# Side-chain replacements in a minibinder for an ACT domain-containing protein

The starting design is an 81-residue helical minibinder that sits with its first and third helices against an ACT domain-containing protein from Pseudomonadota.

Target sequence: MPKDFVVTFVARDRPGLVDLMSEVVTAHGGNWLESRMARLAEKFAGIVRVQAPDDKAEAMADALANLSDHGFRVTVEEARTEETAEAGKVLNLEILGPDQPGIVHEISHCLAEHKVSVEELETSLEDAPFAGGKLFRAALTLHLPAGLSEDSLADALEEIGSAVMVDVTFGTPN

Starting binder: MSKKYEKKLRRRVSRLNFKILKIVLGYPGKEEVKEIEKLIEEIKEIVKELEKDGTKKTLRFSRKRLAFVEDMLPELKELNA

Predicted structure:
Amino acid sequence: MPKDFVVTFVARDRPGLVDLMSEVVTAHGGNWLESRMARLAEKFAGIVRVQAPDDKAEAMADALANLSDHGFRVTVEEARTEETAEAGKVLNLEILGPDQPGIVHEISHCLAEHKVSVEELETSLEDAPFAGGKLFRAALTLHLPAGLSEDSLADALEEIGSAVMVDVTFGTPN
Amino acid sequence: MSKKYEKKLRRRVSRLNFKILKIVLGYPGKEEVKEIEKLIEEIKEIVKELEKDGTKKTLRFSRKRLAFVEDMLPELKELNA
């Protein structure tokens, strides 16, 4: 039976980082299933789900871990696949508001209190055309638990202390 | 006014403000600044309605958002002079 692994990494950004990891996976007969990766400042980091044949799985995991000899900080964990699929909705949200201290915590606390799972979160401080001004922006992909409406979540987010504005689009649950 | 209608007004203010901010982030030209002015006027009309018959909470919510975008307008006009 093939084995799944979750690989997390961070490295100083340079060309060929993904190639190095993918070469290890291919050399062991593995399959690259999904990943999320990004560059921030001078670092490149991500999370990858990979699969290997049972007779190659340990060797692949060890080879991925040994990328630490090539400038990666890497963790390899065997994946647990026993979890039930969620029946709730997938939503895409965009939040705009004043740049205020603690805004990410206010948003994340609201989501946690409503048992909302975050699939992806991207934040930035955007320059406005006026002097000295910046806007906070967040783009999120969320999984809502069964029974929570998007309207209730939008209300909760707009009640946080910072004066945020929320735009919601529907996603199709998978 | 009813709870349901007041909530609808509050959400409208939030949506209008969001739209204004999206336009602002795109470095608006003269036509976009005219659109922002129209959207601000719509928010002002909602605030007037809330002043007559809204709760203090919804009025504060709406005034804060109106002030935020209204304060940008002079600079936006100057940049497009």

All structures and binding changes here are computational predictions, not observations. Residues numbered up to 81 belong to the binder, and every higher number belongs to the target.

On helix 1, Lys7, Arg10 and Arg11 pair with a target helix bearing Asp151, Asp155 and Glu159. Phe18, Leu21 and Leu25 lie across the target's strands around Leu96. From helix 3, Arg65 meets the backbone of Val164, Phe68 rests against Pro98 and Leu135, and Met72 and Glu75 reach the loop residue Phe130.

## Arg10Asn, Leu21Phe and Lys57Asn

Arg10Asn with Leu21Phe and Lys57Asn is a predicted regression from the starting design. Arg10 and Lys57 both form salt bridges to the target's Glu159, and neither short, neutral asparagine keeps that link. Phe21 meets the same hydrophobic partners as the leucine, so lost charge pairing is a plausible cause, though added bulk may contribute.

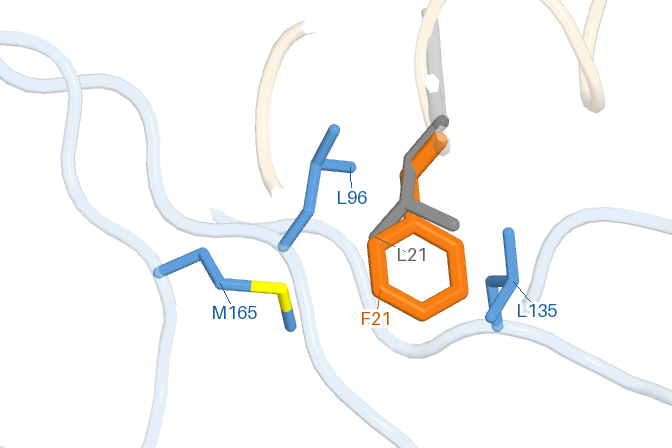
Leu21Phe beside target Leu96, Leu135 and Met165, with the old side chain gray, the new one orange and target residues blue. These views use one predicted model apiece and draw its polar contacts as dashes; a bond that most other predictions lack is treated as absent in the text.

## Phe18Tyr, Arg65Ile and Phe68Leu

If Phe18Tyr, Arg65Ile and Phe68Leu were made, binding would probably be compromised. Tyr18 gains a hydrogen bond to Glu94 but leaves Met165 and Asp167. Ile65 cannot replace arginine's hydrogen bond to the target backbone and disengages, while Leu68 keeps Pro98 but loses Leu135. The new polar contact apparently does not offset these losses.

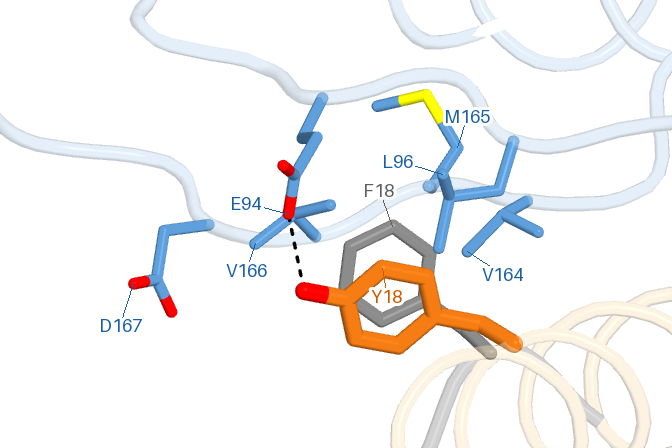
Phe18Tyr near target Glu94, Leu96, Met165 and Asp167.

## Arg10Trp, Asn17Leu and Leu25Tyr

Here Arg10Trp, Asn17Leu and Leu25Tyr are examined, and predicted binding is greatly diminished. Trp10 trades the Glu159 salt bridge for a hydrogen bond to Glu158, while Leu17 stays against Met165. Tyr25 leaves Leu96 and meets Arg137, which suggests that the long ring fits less well over the hydrophobic patch.

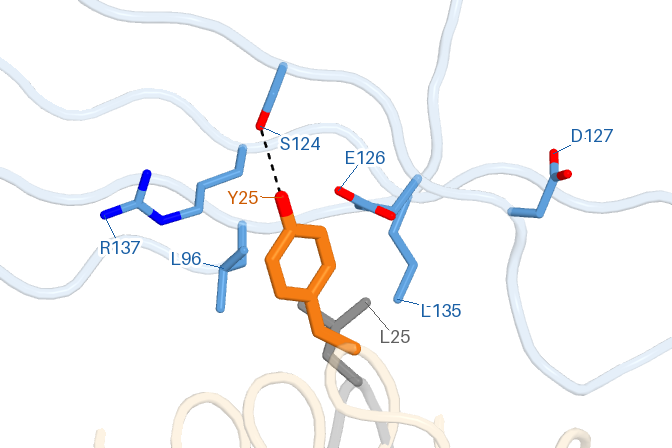
Leu25Tyr among target Leu96, Glu126, Leu135 and Arg137.

## Lys19Glu, Phe68Tyr and Glu75Gln

The variant with Lys19Glu, Phe68Tyr and Glu75Gln is a predicted improvement on the starting design. Tyr68 retains Pro98 and Leu135 and adds Met165. Gln75 stays against Phe130 while shedding a negative charge, which may suit that nonpolar neighbor. Position 19 has no lasting contact in either form.

The salt bridges from Arg10 to Glu159 and Lys22 to Glu94 disappear, so neither seems essential. No single replacement can be credited, and all three carry forward as the current lead.

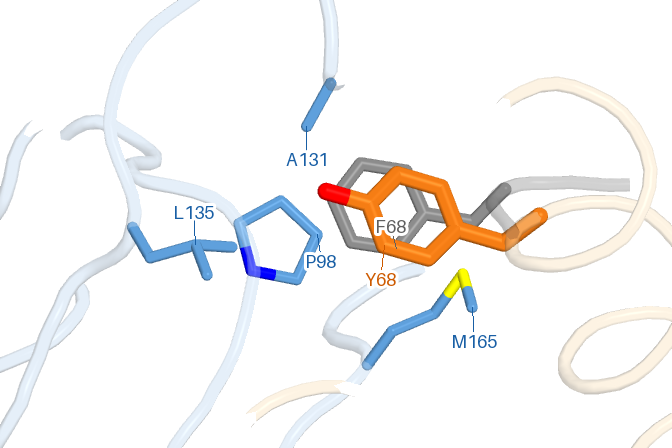
Phe68Tyr beside target Pro98, Leu135 and Met165.

## Leu25Glu, Pro28Phe and Leu79Pro

With Leu25Glu, Pro28Phe and Leu79Pro, binding would probably be severely compromised. Glu25 gives up Leu96 and Leu135 and puts a negative charge close to the target's Glu126, a likely repulsion. Phe28 touches Phe130 as the proline does, but Pro79 loses that contact and may distort the end of helix 3.

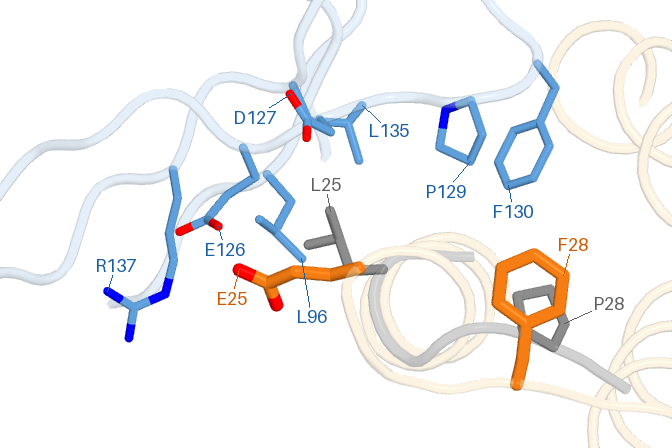
Leu25Glu and Pro28Phe near target Leu96, Glu126, Phe130 and Leu135.

## Val24Ala, Phe61Met and Arg65Lys

Val24Ala, Phe61Met and Arg65Lys together greatly diminish predicted binding, and the variant cannot be placed reliably on the target. In the current lead, Val24 touches Phe130, Phe61 leans on Glu158, and Arg65 bonds to both Asp167 and the Val166 backbone. Lysine keeps the charge but may be unable to bridge those partners as arginine's branched tip does.

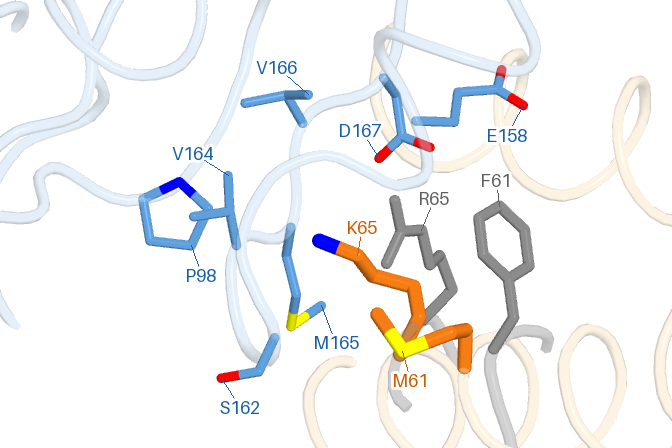
Arg65Lys and Phe61Met laid onto the earlier design's pose, near target Glu158, Val166 and Asp167.

## Ser14Thr and Arg65Met

Ser14Thr with Arg65Met is a large predicted regression from the current lead, with no dependable binding arrangement. Both original side chains engage the target's Asp167. Methionine cannot form arginine's salt bridge, and threonine keeps a hydroxyl but adds a methyl group that could disturb serine's hydrogen bond.

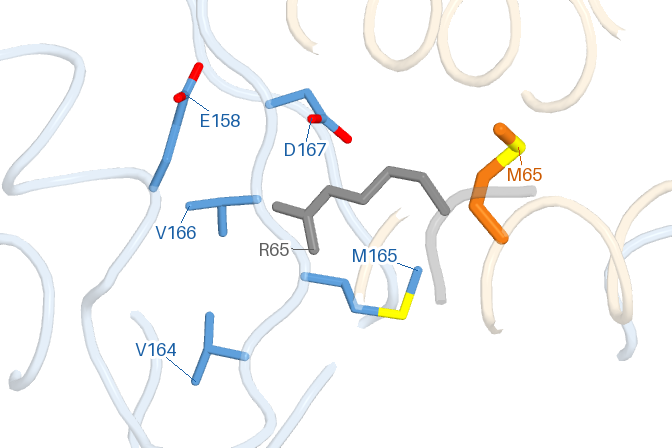
Arg65Met overlaid on the earlier design's pose, beside target Met165, Val166 and Asp167.

## Arg11Met and Leu76Phe

If Arg11Met and Leu76Phe were introduced, binding would probably suffer badly, and the binder's position becomes uncertain. Methionine removes the charge that pairs Arg11 with Asp151 in the current lead. Phe76 brings a larger ring to where leucine meets Phe130. Either could be responsible.

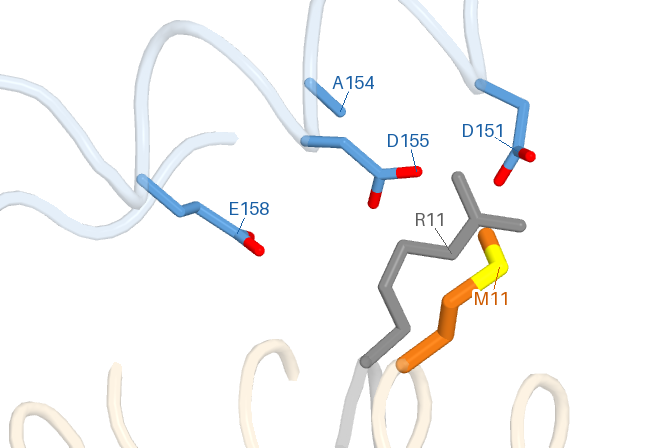
Arg11Met set onto the earlier design's pose, facing target Asp151, Asp155 and Glu158.

## Leu21Phe and Phe61Tyr

Here Leu21Phe is paired with Phe61Tyr. Predicted binding is sharply diminished, and no trustworthy complex emerges. Leu21 normally sits against Leu96 and Leu135, where a ring may be too bulky, consistent with the earlier variant containing Phe21. Tyr61 also adds a hydroxyl near Glu158, so the cause is not isolated.

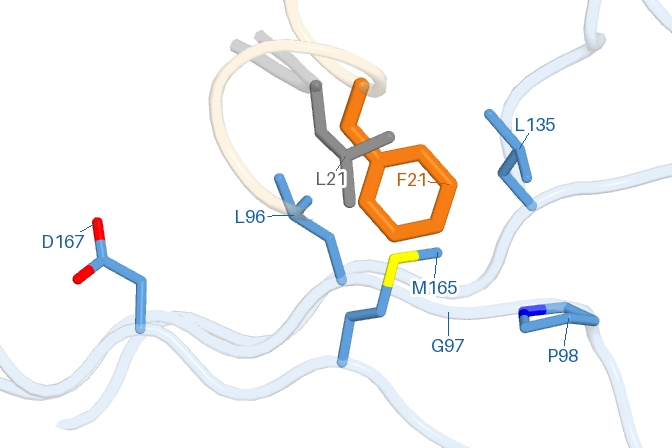
Leu21Phe near target Leu96, Pro98 and Leu135.

## Leu25Phe, Lys57Leu and Leu76Val

The combination of Leu25Phe, Lys57Leu and Leu76Val is a major predicted regression, with the binder's placement unresolved. Leu57 cannot keep the salt bridge to Glu159, and Val76 shortens a side chain that reaches Phe130. Phe25 remains nonpolar, but its ring may fit poorly among Leu96, Glu126 and Leu135.

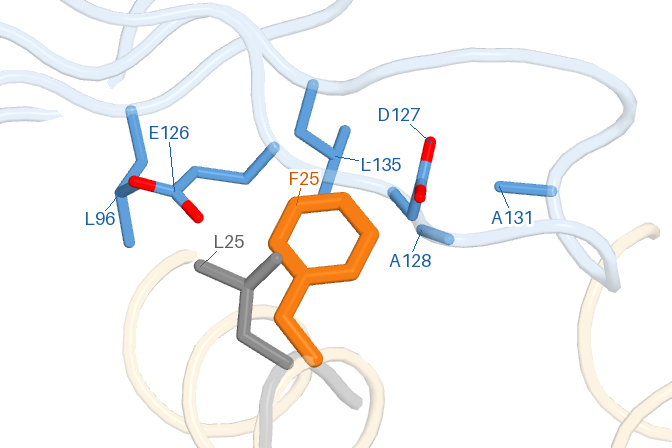
Leu25Phe laid onto the earlier design's pose, among target Leu96, Glu126 and Leu135.

## Lys7Arg, Leu21Ala and Arg65Lys

Were Lys7Arg, Leu21Ala and Arg65Lys made, binding would probably be heavily compromised, and the modelled arrangement is unreliable. Arg7 preserves the charge facing Asp151 and Asp155. Ala21, however, is probably too small to cover Leu96 and Leu135, and Lys65 again offers fewer hydrogen-bond donors around Asp167.

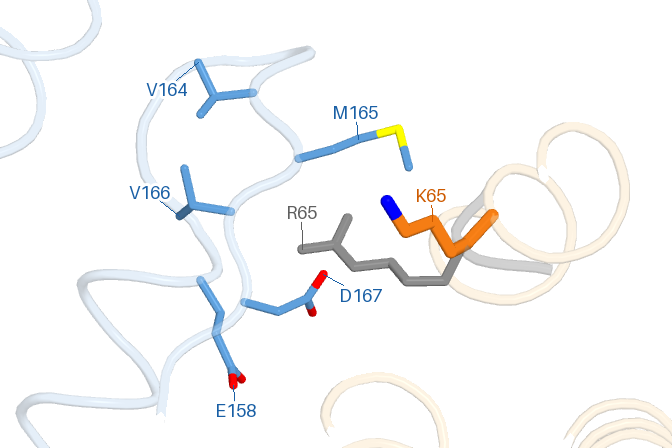
Arg65Lys overlaid on the earlier design's pose, near target Met165, Val166 and Asp167.

## Pro28Arg, Lys64Gln and Gln75Lys

Pro28Arg, Lys64Gln and Gln75Lys greatly diminish predicted binding and leave the docking in doubt. In the current lead, Pro28 and Gln75 both touch Phe130, and Lys64 touches Met165. Two new positive charges beside the nonpolar Phe130 could be unfavorable, as could freeing the binder's loop from proline's constraint.

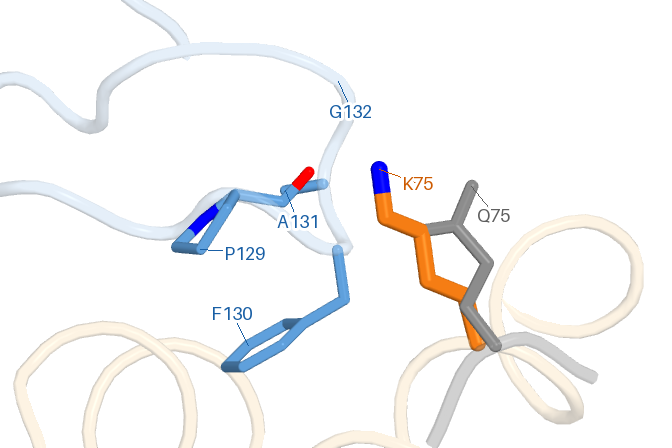
Gln75Lys set onto the earlier design's pose, beside target Pro129, Phe130 and Ala131.

## Ser14Ala and Val24Thr

Ser14Ala with Val24Thr is a large predicted regression, without a credible bound position. Ala14 lacks the hydroxyl that bonds to Asp167. Thr24 keeps valine's shape but puts a hydroxyl where a nonpolar group meets Phe130. Both changes are small, yet each plausibly mismatches its partner.

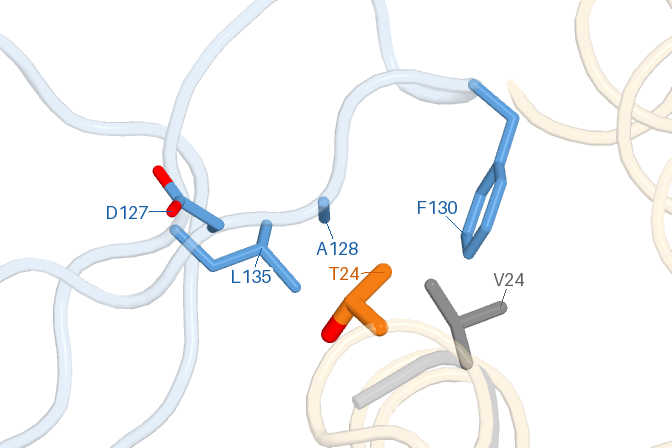
Val24Thr laid onto the earlier design's pose, near target Ala128, Phe130 and Leu135.

## Lys22Glu and Lys64Pro

If Lys22Glu and Lys64Pro were made, binding would probably be improved. The local contacts do not explain this. Lys22 only grazes Leu96, and Glu22 sits near the like-charged Glu94. Pro64 keeps little of lysine's contact with Met165, and proline usually strains a helix.

Elsewhere, Arg11 gains contact with Glu158, Val24 reaches Pro129, and Gln75 hydrogen-bonds to the Ala131 backbone, although a few contacts, including Leu76 with Phe130, are lost. The binder may be seated a little differently. Both replacements join the current lead.

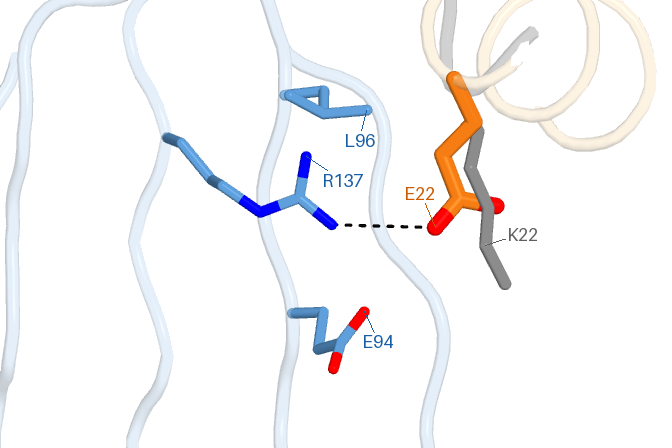
Lys22Glu beside target Glu94, Leu96 and Arg137.

## Lys7Arg and Arg11Gly

Here Lys7Arg and Arg11Gly are examined, and predicted binding is strongly diminished. Arg11 forms salt bridges with Asp151, Asp155 and Glu158, and glycine removes them all while probably loosening the helix. Arg7 holds Asp155 but loses Asp151. Together with the Met11 variant, this suggests that the acidic helix favors a positive charge at position 11.

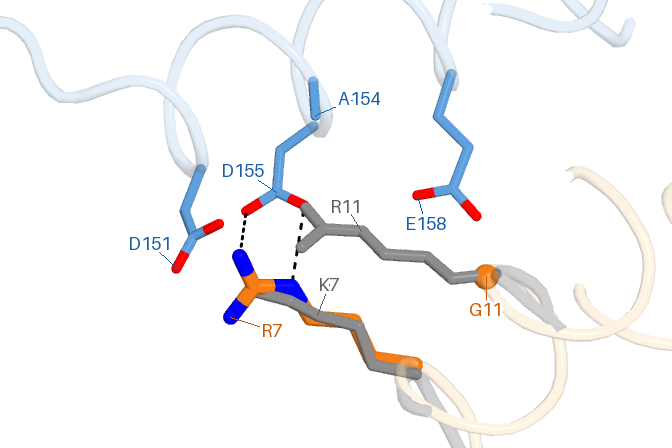
Lys7Arg and Arg11Gly facing target Asp151, Asp155 and Glu158.

## Val24Ile, Leu25Ile and Phe61Glu

The variant with Val24Ile, Leu25Ile and Phe61Glu is a large predicted regression. Ile24 keeps Phe130 but loses Pro129, while Ile25 adds Leu96 to its partners. Glu61 hydrogen-bonds to Ser162 but gives up the ring's contacts with Glu158 and Gly161. Bringing another carboxylate to this acidic helix is a plausible cost.

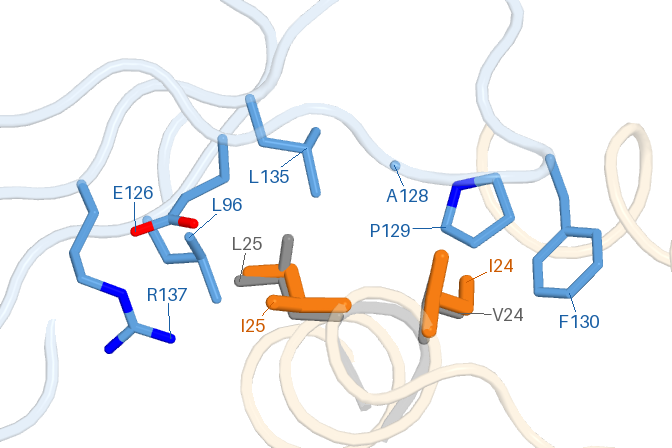
Leu25Ile and Val24Ile near target Leu96, Pro129, Phe130 and Leu135.

## Phe18Leu, Tyr27Glu and Tyr68Phe

With Phe18Leu, Tyr27Glu and Tyr68Phe, binding would probably be badly compromised. Phe18 spans two target strands, covering Glu94 to Leu96 and Asp167 to Thr169, whereas leucine only brushes the surface. Glu27 loses Pro129, and Phe68 leaves Leu135 and Met165. The binder shifts and Ser14 loses its bond to Asp167, perhaps because less aromatic surface holds it in place.

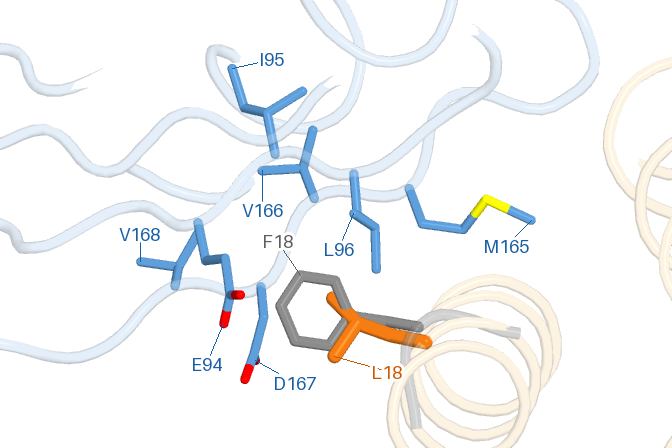
Phe18Leu beside target Glu94, Leu96, Asp167 and Val168.

## Ser14Ala, Pro64Phe and Tyr68Phe

Ser14Ala, Pro64Phe and Tyr68Phe together greatly diminish predicted binding. Ala14 loses the hydrogen bond to Asp167, Phe68 loses Leu135, and Arg65 lets go of the Val166 backbone. Phe64 gains contact with Ser162 and Ala163, but that apparently cannot make up for weaker anchoring around Asp167.

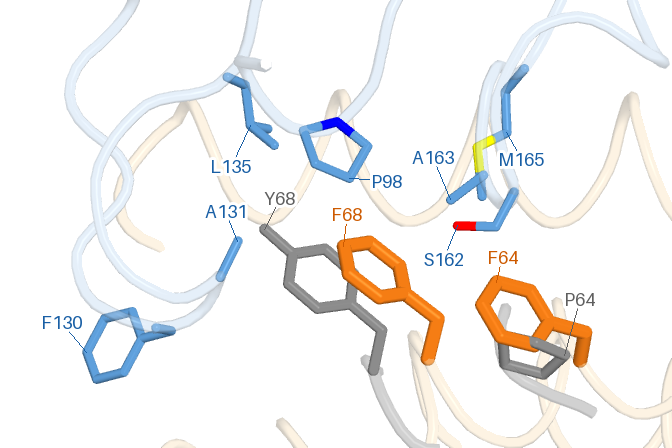
Tyr68Phe and Pro64Phe near target Pro98, Leu135, Ser162, Ala163 and Met165.

## What the predictions favor

The best design overall carries Lys19Glu, Lys22Glu, Lys64Pro, Phe68Tyr and Glu75Gln. It has a confidently modelled interface and is predicted to bind better than the starting design.

Final binder: MSKKYEKKLRRRVSRLNFEILEIVLGYPGKEEVKEIEKLIEEIKEIVKELEKDGTKKTLRFSRPRLAYVEDMLPQLKELNA

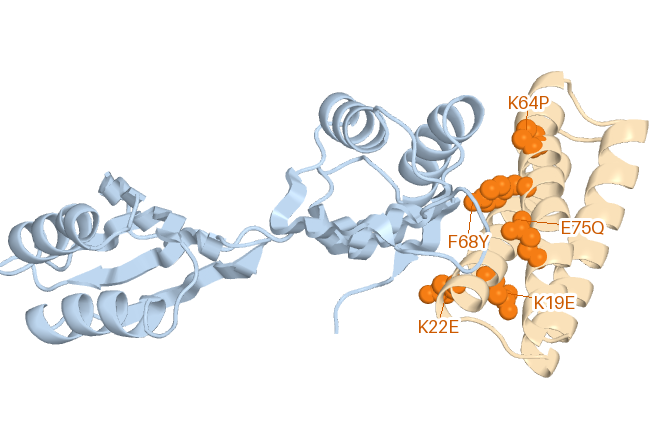
The whole final complex, with the target pale blue, the binder pale orange and side chains that differ from the start as orange spheres.

Every variant combines replacements, so preferences at single positions are inferences. Against the target's acidic helix, the predictions favor positive side chains: Lys7 and Arg11 toward Asp151 and Asp155, Arg10 and Arg11 toward Glu158, and Lys57 toward Glu159, with the neutral ring of Phe61 alongside. Around Asp167 they favor the hydrogen bonds of Ser14 and Asn17, and an arginine at position 65 that also reaches the target backbone.

Across the strands, they favor phenylalanine at 18, leucines at 21 and 25, and tyrosine at 68, together covering Leu96, Pro98, Leu135 and Met165. The loop from Pro129 to Ala131 suits uncharged partners: Val24, Tyr27, Met72, Gln75 and Leu79. Glu19, Glu22 and Pro64 are accommodated, but have no clear contact benefit.

The changes to avoid are neutralizing the positive anchors, substituting even lysine for Arg65, shrinking Phe18, resizing the leucines at 21 and 25, and adding acids beside Glu126 or the acidic helix. Charged or newly polar groups against Phe130 at positions 24 and 28 also appear only in variants with poorer predicted binding.